Researcher: What stands out on this target is an exposed tryptophan, with a binder helix lying against it. The target is a BON domain-containing protein from Variovorax sp. PAMC 28711, and the binder is a 64-residue minibinder.
Target sequence: MKKTDARLRRDVLAELASEPSVDASFIGIEVDSGVVLLSGCVGTYTEKWRAQHAIERVGGVKAVVDEVDVELAQSSIRTDADIARSAQNVIEWITYLPVGSVYVDAHDGWVTLAGQLDWPFQKQGAEQCIASLTGVIGITNEIRLAAAMSMTTVGVDVDAAPELRARREPGRLRGPRTAQVPRAACRH
Starting binder sequence: SEERKKKIEEMKTVFKIQKENMDEQFKELKKKFKGNPKLLEKFKKMFEESEEEMDEVLEEEINQ

Predicted complex (target, then binder):
């Protein structure tokens, strides 16, 4: 797939125009030897994130330099305290994250994620959920991945599978675990 | 109240994103671990239990 920069720019513009959640009216595109520069502004961090990832999927794109600014509408501005509270709620609602594994902080609309997780999908999922919050203009994801994962190894021990979130794990007081939802349905 | 309605809408958004992520990640896990069906079944079970918990938590919040 060896495209000219002009054709690649056209394909990128078409892909961006097909993203229903992104207003590309103020996004500028420049292409140089397969490197795509995004510039301009969008109204939400979600739009910035989606624009970059949409363009990365276009054939012939070697790299994306994302210099798009997030300029929130006045009605979308939130205090750091509100953003941090909402972010903590979001983390608690992500059921495949271990309790206490992720910490959030907000400063000037910028959210920092920290902590340790075992699997890349957990790290990516946390970031994606935080990206949907009103008031966020940027995310720095400093969550570390434990090497015990062995994502690159065939034959990973079955007991090494990620643990479920403990905060919502039913104790014995869910007692009739076979009565309503048979998650452990083979036993009483 | 308006705060409770806002919380419920945020929960719905987060749960939708989680479900989409789990679907995409299971596809990737199947490619990476196709030689290990026991591990894949554990991941599948974990994602199913996570999805059930999301439904329970949301329903409980709605019915408060």
């Amino acid at each position: 797939m060896k495209k000219t920069d002009a054709r690649l720019r056209r394909d990128v513009l078409a892909e961006l125009a097909s993203e229903p959640s992104v207003d590309a009216s103020f996004i500028g595109i420049e292409v140089d030897s397969g490197v795509v520069l995004l510039s301009g502004c969008v109204g939400t961090y979600t739009e910035k994130w989606r624009a970059q990832h949409a363009i990365e999927r276009v054939g012939g794109v070697k790299a994306v330099v994302d210099e798009v600014d997030v300029e929130l509408a006045q009605s979308s501005i939130r205090t750091d305290a509100d953003i941090a509270r909402s972010a903590q709620n979001v983390i608690e609602w992500i059921t495949y994250l271990p309790v206490g594994s992720v910490y959030v902080d907000a400063h000037d609309g910028w959210v920092t994620l920290a902590g340790q997780l075992d699997w890349p999908f957990q790290k990516q999922g946390a970031e994606q959920c935080i990206a949907s919050l009103t008031g966020v203009i940027g995310i720095t994801n400093e969550i570390r991945l434990a090497a015990a994962m062995s994502m690159t190894t065939v034959g990973v021990d079955v007991d090494a599978a990620p643990e479920l979130r403990a905060r919502r794990e039913p104790g014995r007081l869910r007692g009739p675990r076979t009565a309503q939802v048979p998650r452990a349905a083979c036993r009483h | 109240s308006e705060e409770r309605k806002k919380k419920i809408e945020e929960m719905k958004t987060v749960f939708k994103i989680q479900k989409e992520n789990m679907d995409e990640q299971f596809k990737e896990l199947k490619k990476k671990f196709k030689g290990n069906p026991k591990l894949l079944e554990k991941f599948k079970k974990m994602f199913e239990e996570s999805e059930e918990e999301m439904d329970e938590v949301l329903e409980e919040e709605i019915n408060q």
How does the starting binder sit there?

Modeller: The tryptophan is target W93. In the model, K7, E10, M11, V14 and F15 of binder helix 1 all pack on it. Further along that helix, Q18 hydrogen-bonds to target T95 and to the backbone of W93. Helix 2 covers target F121 and V158, and its S50 bonds to T95. The structures, and the direction in which each change moves binding, are computational predictions that no measurement has confirmed.

Researcher: Start in the middle of helix 1. Should I prioritize I17L when choosing which binders to make?

Modeller: No particular reason; predicted binding is about the same, so the starting design stays the running best. I17 packs on target Q128 and C129, while L17 keeps only C129. Isoleucine and leucine are equally large and equally greasy, which probably explains the small effect.

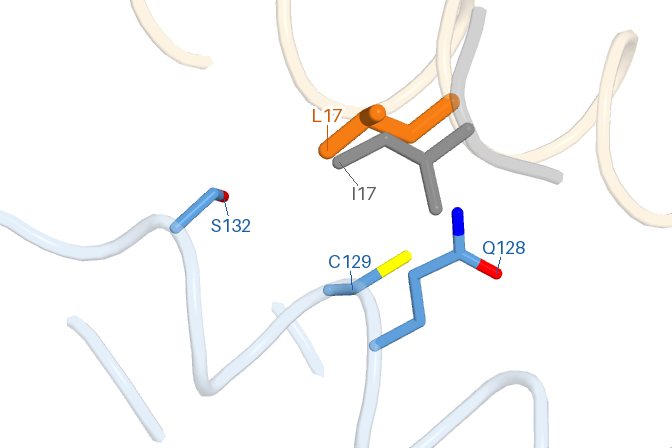
Close-up of I17L, with the old side chain in gray, the new one in orange and target residues Q128, C129 and S132 in blue. In every panel, a dashed line is a polar contact in that particular model; the discussion ignores those that don't recur across predictions.

Researcher: Now a residue that touches the tryptophan. Does E10W weaken or strengthen the binder's grip on the target?

Modeller: It weakens it, by prediction, and the running best is unchanged. E10 packs on target W93. W10 keeps that contact and adds S86, N89, V90 and L133, so the contact list grows while the predicted grip gets worse. The contacts don't explain this. The substitution does remove an acidic group, which may matter here.

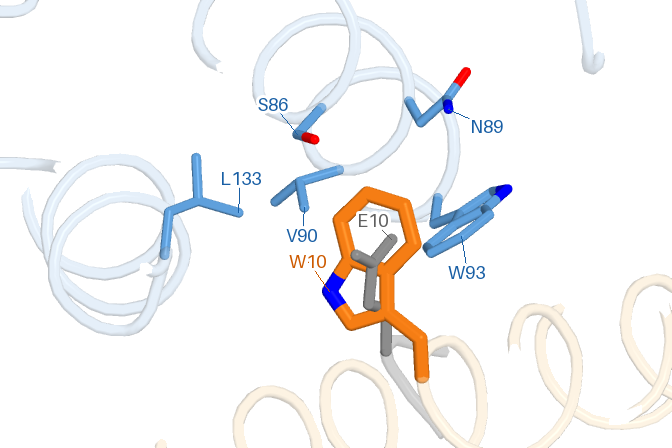
Close-up of E10W beside target residues S86, N89, V90, W93 and L133.

Researcher: Comment on whether M11V and E49D, made together, favour or disfavour binding to the target. One is in helix 1, the other in helix 2.

Modeller: The pair is predicted to disfavour binding, so it is not carried forward. V11 still packs on target W93, as M11 does. E49 packs on target L164, and D49 instead forms a salt bridge with target R165. Even with that new charge pair the mutant ranks worse. Valine is smaller than methionine and may cover the tryptophan less well, but this mutant can't separate the two substitutions.

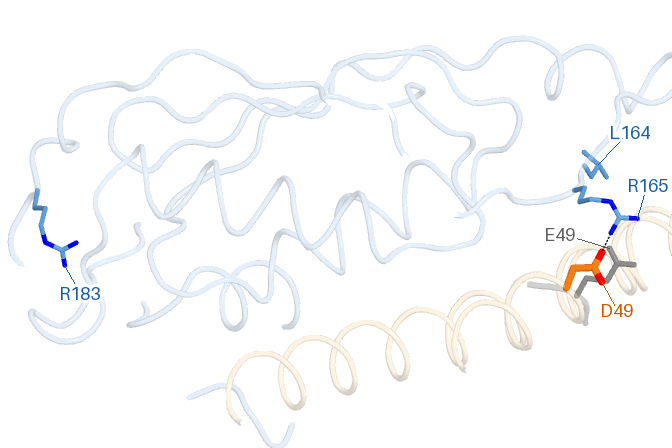
Close-up of E49D beside target residues L164, R165 and R183.

Researcher: Tell me what K42F with E49K, both in helix 2, does to affinity for the target.

Modeller: It leaves predicted affinity about where it was, and the running best stands. K42 packs on target V158 and forms a salt bridge with target D159; F42 has no steady contact. K49 also loses E49's packing on L164. The pose shifts, and S50 now packs on T95. The model seems to tolerate losing these edge contacts, perhaps because the shift compensates.

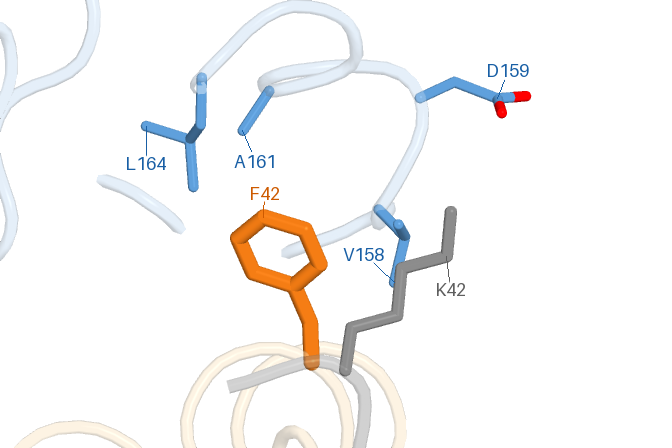
Close-up of K42F beside target residues V158, D159, A161 and L164.

Researcher: Next, N21H in helix 1 with K45H in helix 2. Is the pair likely to hurt the interaction with the target?

Modeller: No, it should actually help: the mutant is predicted to bind better and becomes the running best. N21 makes only marginal contact with target Y96, G125 and Q128. H21 hydrogen-bonds through its side chain to the backbone of F121 and G125, and packs on Q124 and G125. Position 45 has no steady contact before or after. The new polar contacts at 21 are the likelier source of the gain, though the two substitutions were never tested apart.

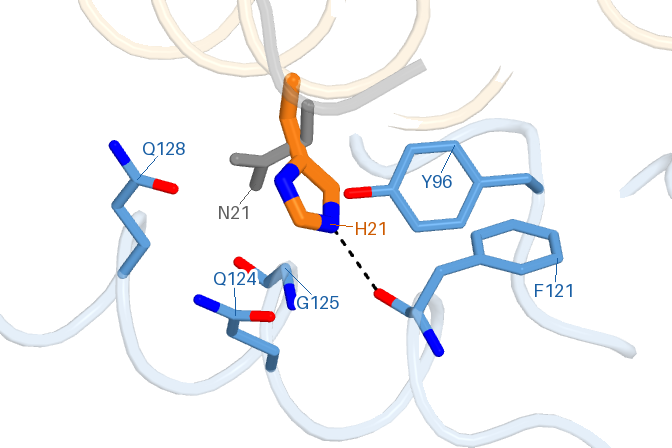
Close-up of N21H beside target residues Y96, F121, Q124, G125 and Q128.

Researcher: From that new running best, is binding impaired by H21K together with M46F?

Modeller: Yes, impaired, and by a large predicted margin; H21 and M46 stay. K21 still packs on target Q124 and G125 but loses both hydrogen bonds to the backbone of F121 and G125. F46 keeps F121 and L164 and adds Y96 and R165. The pose shifts, and S50 loses its side-chain bond to T95. Losing the histidine's hydrogen bonds fits the drop, but the larger ring at 46 could equally be to blame.

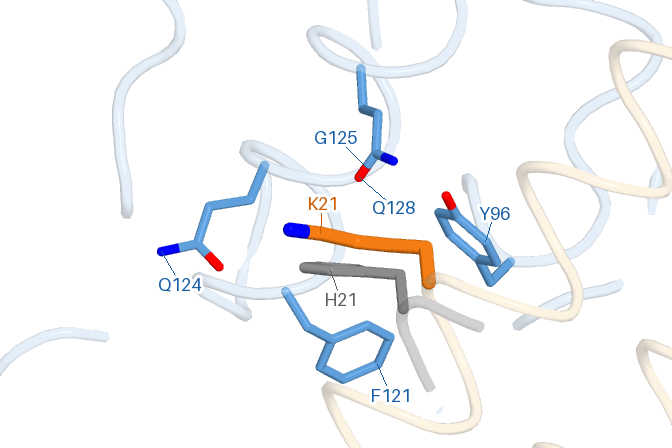
Close-up of H21K beside target residues Y96, F121, Q124, G125 and Q128.

Researcher: Should I prioritize Q18W with E49W when choosing which binders to make?

Modeller: No, deprioritize it; predicted binding falls far below the running best, which is kept. Q18 hydrogen-bonds to the backbone of target W93 and T95. W18 packs on I94, G125 and C129 instead, and those bonds are gone. W49 only grazes Y96. The pose shifts, and K7, E10 and V14 all come off W93. A bulky, mostly nonpolar ring can't easily replace glutamine's hydrogen bonding, which may be part of the cause, with E49W's share unknown.

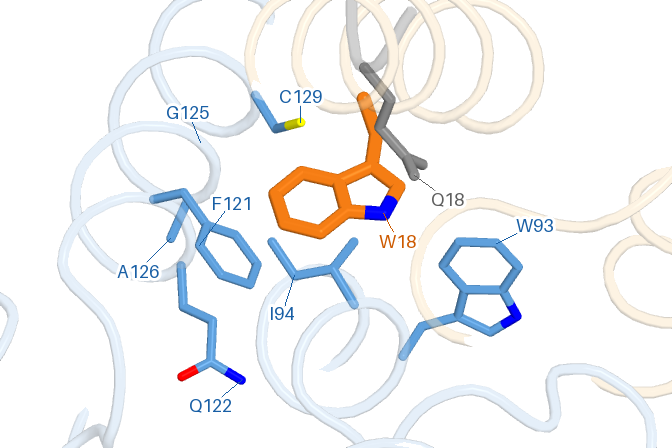
Close-up of Q18W beside target residues W93, I94, F121, Q122, G125, A126 and C129.

Researcher: Do V14L and M22L, both in helix 1, weaken or strengthen the grip?

Modeller: Neither; the predicted grip is essentially unchanged, and the running best stays. L14 packs on target V90, W93 and C129, just as V14 does. L22 keeps M22's contact with Y96 and adds F121. Elsewhere, Q25 gains a hydrogen bond to Q124, while E10 loses W93 and I17 loses C129. Swapping one nonpolar side chain for another probably alters little, and the gains and losses seem to balance.

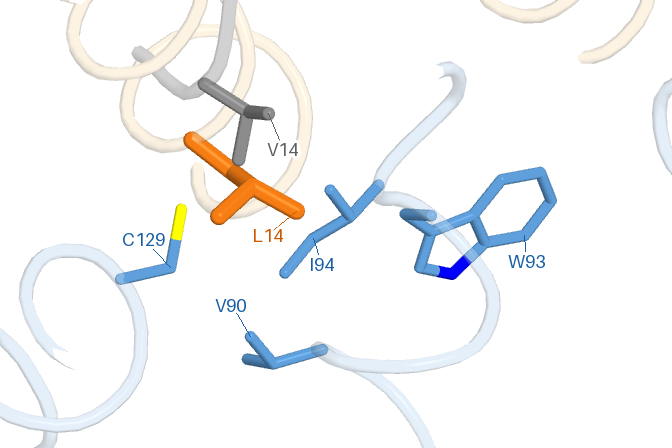
Close-up of V14L beside target residues V90, W93, I94 and C129.

Researcher: Comment on whether K42Q, by itself in helix 2, favours or disfavours binding.

Modeller: It does neither, by prediction, so K42 is retained. In the running best K42 packs on target V158 and A161; Q42 has no steady contact. As with phenylalanine here, contact is lost without a predicted penalty, which suggests the lysine's contribution is small.

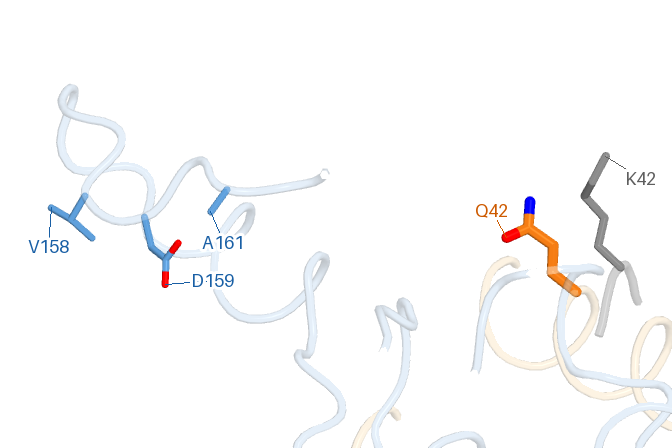
Close-up of K42Q beside target residues V158, D159 and A161.

Researcher: Tell me what E49K alone does to affinity.

Modeller: It leaves predicted affinity unchanged, and E49 stays. Neither E49 nor K49 has a steady target contact in this background. The one listed difference is remote: F33, in the loop between the helices, lets go of target V154. Reversing the charge probably matters little because the side chain has no settled partner.

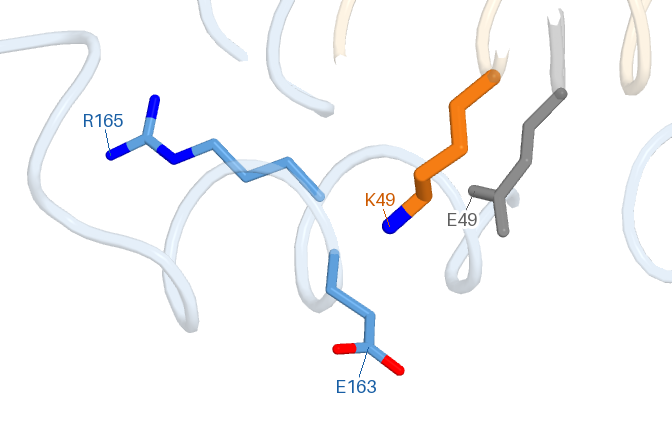
Close-up of E49K beside target residues E163 and R165.

Researcher: Further along helix 2, is M54A likely to hurt the interaction with the target?

Modeller: No, it should actually help; it is predicted to bind better and becomes the running best, on top of H21 and H45. The contacts don't explain why. M54 and A54 both make only marginal contact with target T95. E53 gains packing on R168, but V14 loses C129 and Q18 loses its bond to the backbone of W93. All that can be said is that a long nonpolar side chain isn't needed here.

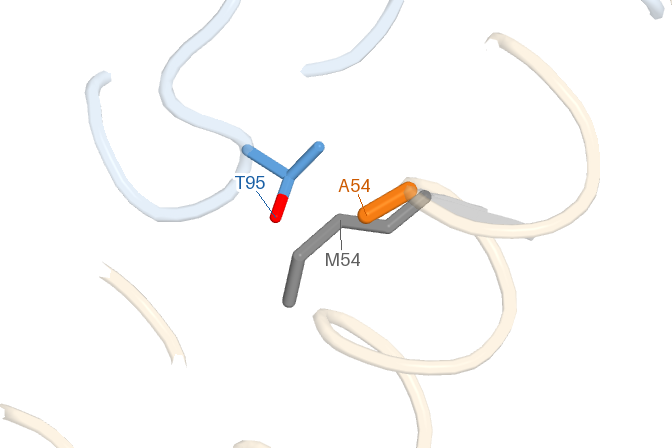
Close-up of M54A beside target residue T95.

Researcher: Is binding impaired by K6R with M11V, both in helix 1?

Modeller: Yes, impaired, by prediction, and neither is kept. Position 6 has no steady target contact as lysine or arginine, and both are positively charged. V11 still packs on target W93, and Q18 loses its packing on I94. This is the second weaker mutant containing M11V, so the smaller side chain against the tryptophan is the more likely cause, though still not isolated.

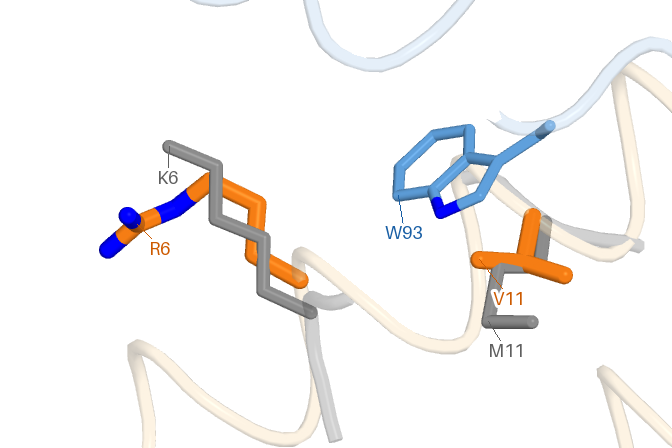
Close-up of M11V and K6R beside target residue W93.

Researcher: Staying near the tryptophan, should I prioritize F15M?

Modeller: No particular reason; predicted binding is about the same, and F15 stays. Both F15 and M15 pack on target W93. With methionine, V14 regains C129 and Q18 regains its bond to the backbone of W93, yet the ranking doesn't move. Both side chains are large and nonpolar, which may be all this position needs.

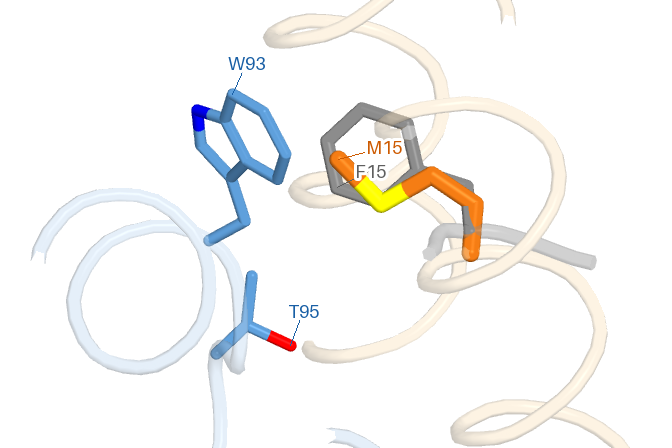
Close-up of F15M beside target residues W93 and T95.

Researcher: Does E10K in helix 1 with L39F in helix 2 weaken or strengthen the grip?

Modeller: It weakens it, by prediction, so the running best keeps E10 and L39. K10 still packs on target W93. F39 keeps V158 and adds V154. E53 gains a salt bridge with R167 but loses R168, and K42 loses V158. E10W also ranked worse, and both substitutions remove the acid at 10, which may be the common thread. L39F could still share the blame.

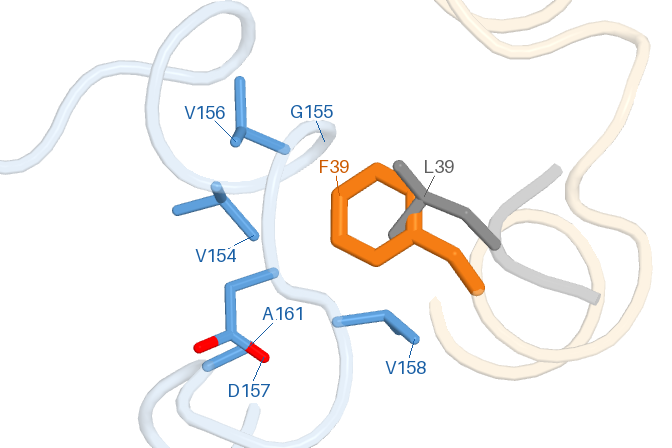
Close-up of L39F beside target residues V154, G155, V156, D157, V158 and A161.

Researcher: E53 sits near target arginines. Comment on whether E53K favours or disfavours binding.

Modeller: It does neither, by prediction, and E53 stays. E53 packs on target T95 and R168; K53 keeps T95 only, as might be expected when two positive charges meet. The pose shifts, and L39 and K42 both lose V158. Why these losses cost nothing in the ranking isn't clear from the contacts.

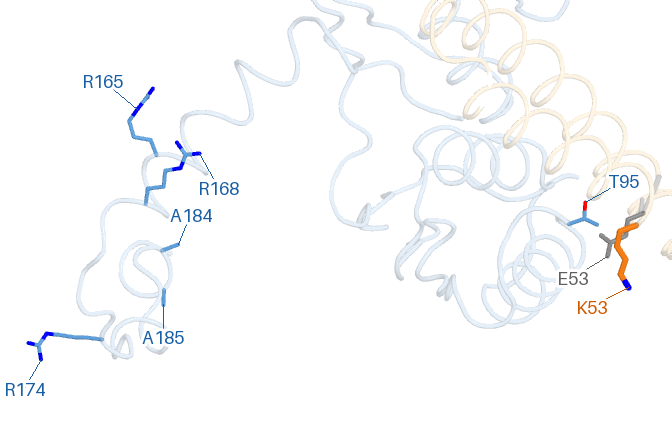
Close-up of E53K beside target residues T95, R165, R168, R174, A184 and A185.

Researcher: Tell me what M11V with S50A does to affinity.

Modeller: It lowers predicted affinity, and the running best holds. V11 packs on target W93 as before. S50 bonds to T95 through both its backbone and its side chain; A50 keeps only the backbone bond. Either the smaller residue at 11 or the lost hydroxyl could be responsible.

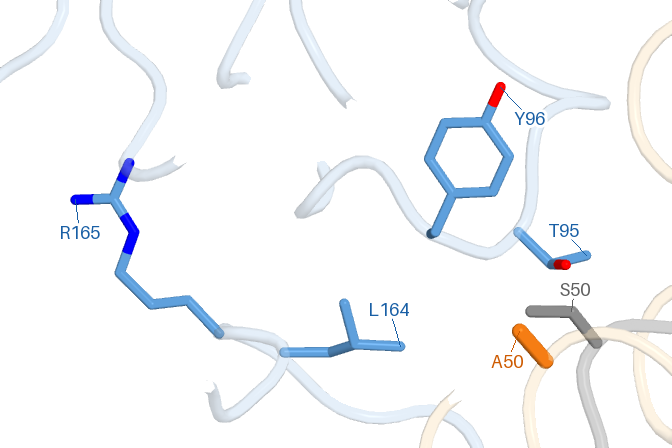
Close-up of S50A beside target residues T95, Y96, L164 and R165.

Researcher: Then is P37E with S50A, both in helix 2, likely to hurt the interaction?

Modeller: No, the interaction probably stays the same, and the running best is unchanged. Position 37 has no steady contact either way. A50 again keeps its backbone bond to target T95 and also packs on it. Because S50A is tolerated here, the serine's side-chain bond looks dispensable, and suspicion in the previous mutant shifts towards M11V.

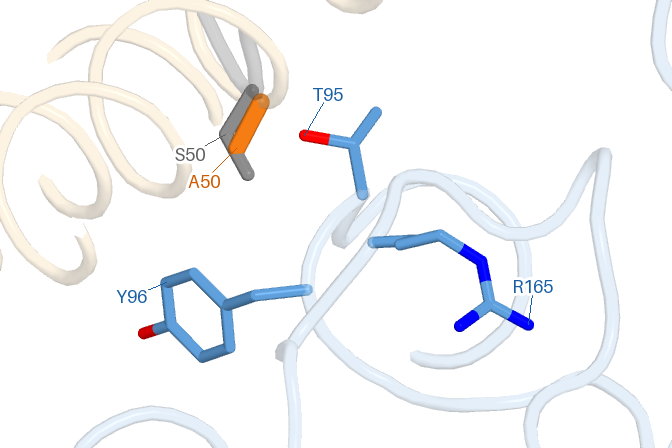
Close-up of S50A beside target residues T95, Y96 and R165.

Researcher: Which design is the overall best, then?

Modeller: The one carrying N21H, K45H and M54A, predicted to bind far better than the start.
Final binder sequence: SEERKKKIEEMKTVFKIQKEHMDEQFKELKKKFKGNPKLLEKFKHMFEESEEEADEVLEEEINQ

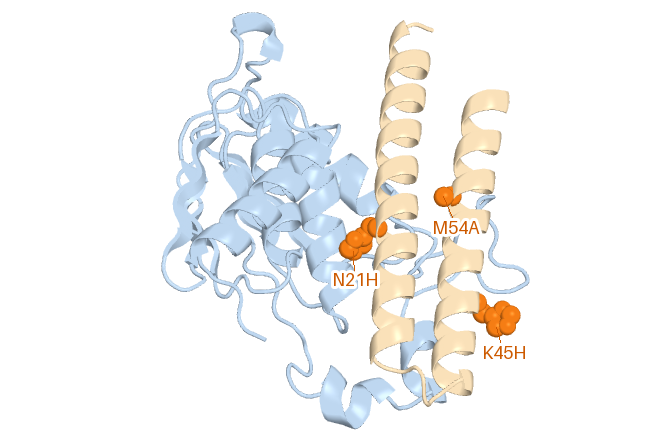
The whole final complex, with the target in pale blue, the binder in pale orange and the side chains that differ from the start as orange spheres.

Researcher: What does this target want from a binder?

Modeller: The predictions favor a helix laid along target W93. At 11, keep methionine: valine appears in three mutants, all weaker, though always with a partner. At 14, 15 and 17, nonpolar side chains of similar size seem interchangeable. Keep the glutamate at 10, since tryptophan alone ranks worse and lysine does too in a pair.

Next come the polar contacts. Glutamine at 18 and histidine at 21 reach the target's backbone around T95, F121 and G125. The mutants that lose those bonds fall furthest, though each carries a second substitution. Avoid putting tryptophan at 18 or lysine at 21.

On helix 2, the backbone bond from position 50 to T95 survives the change to alanine, so serine looks optional. Positions 42, 49 and 53 tolerate at least some changes of charge or polarity, and alanine is favored at 54 for reasons the contacts don't show. Above all, don't judge a substitution by contact count: E10W gains contacts and is still predicted to bind worse.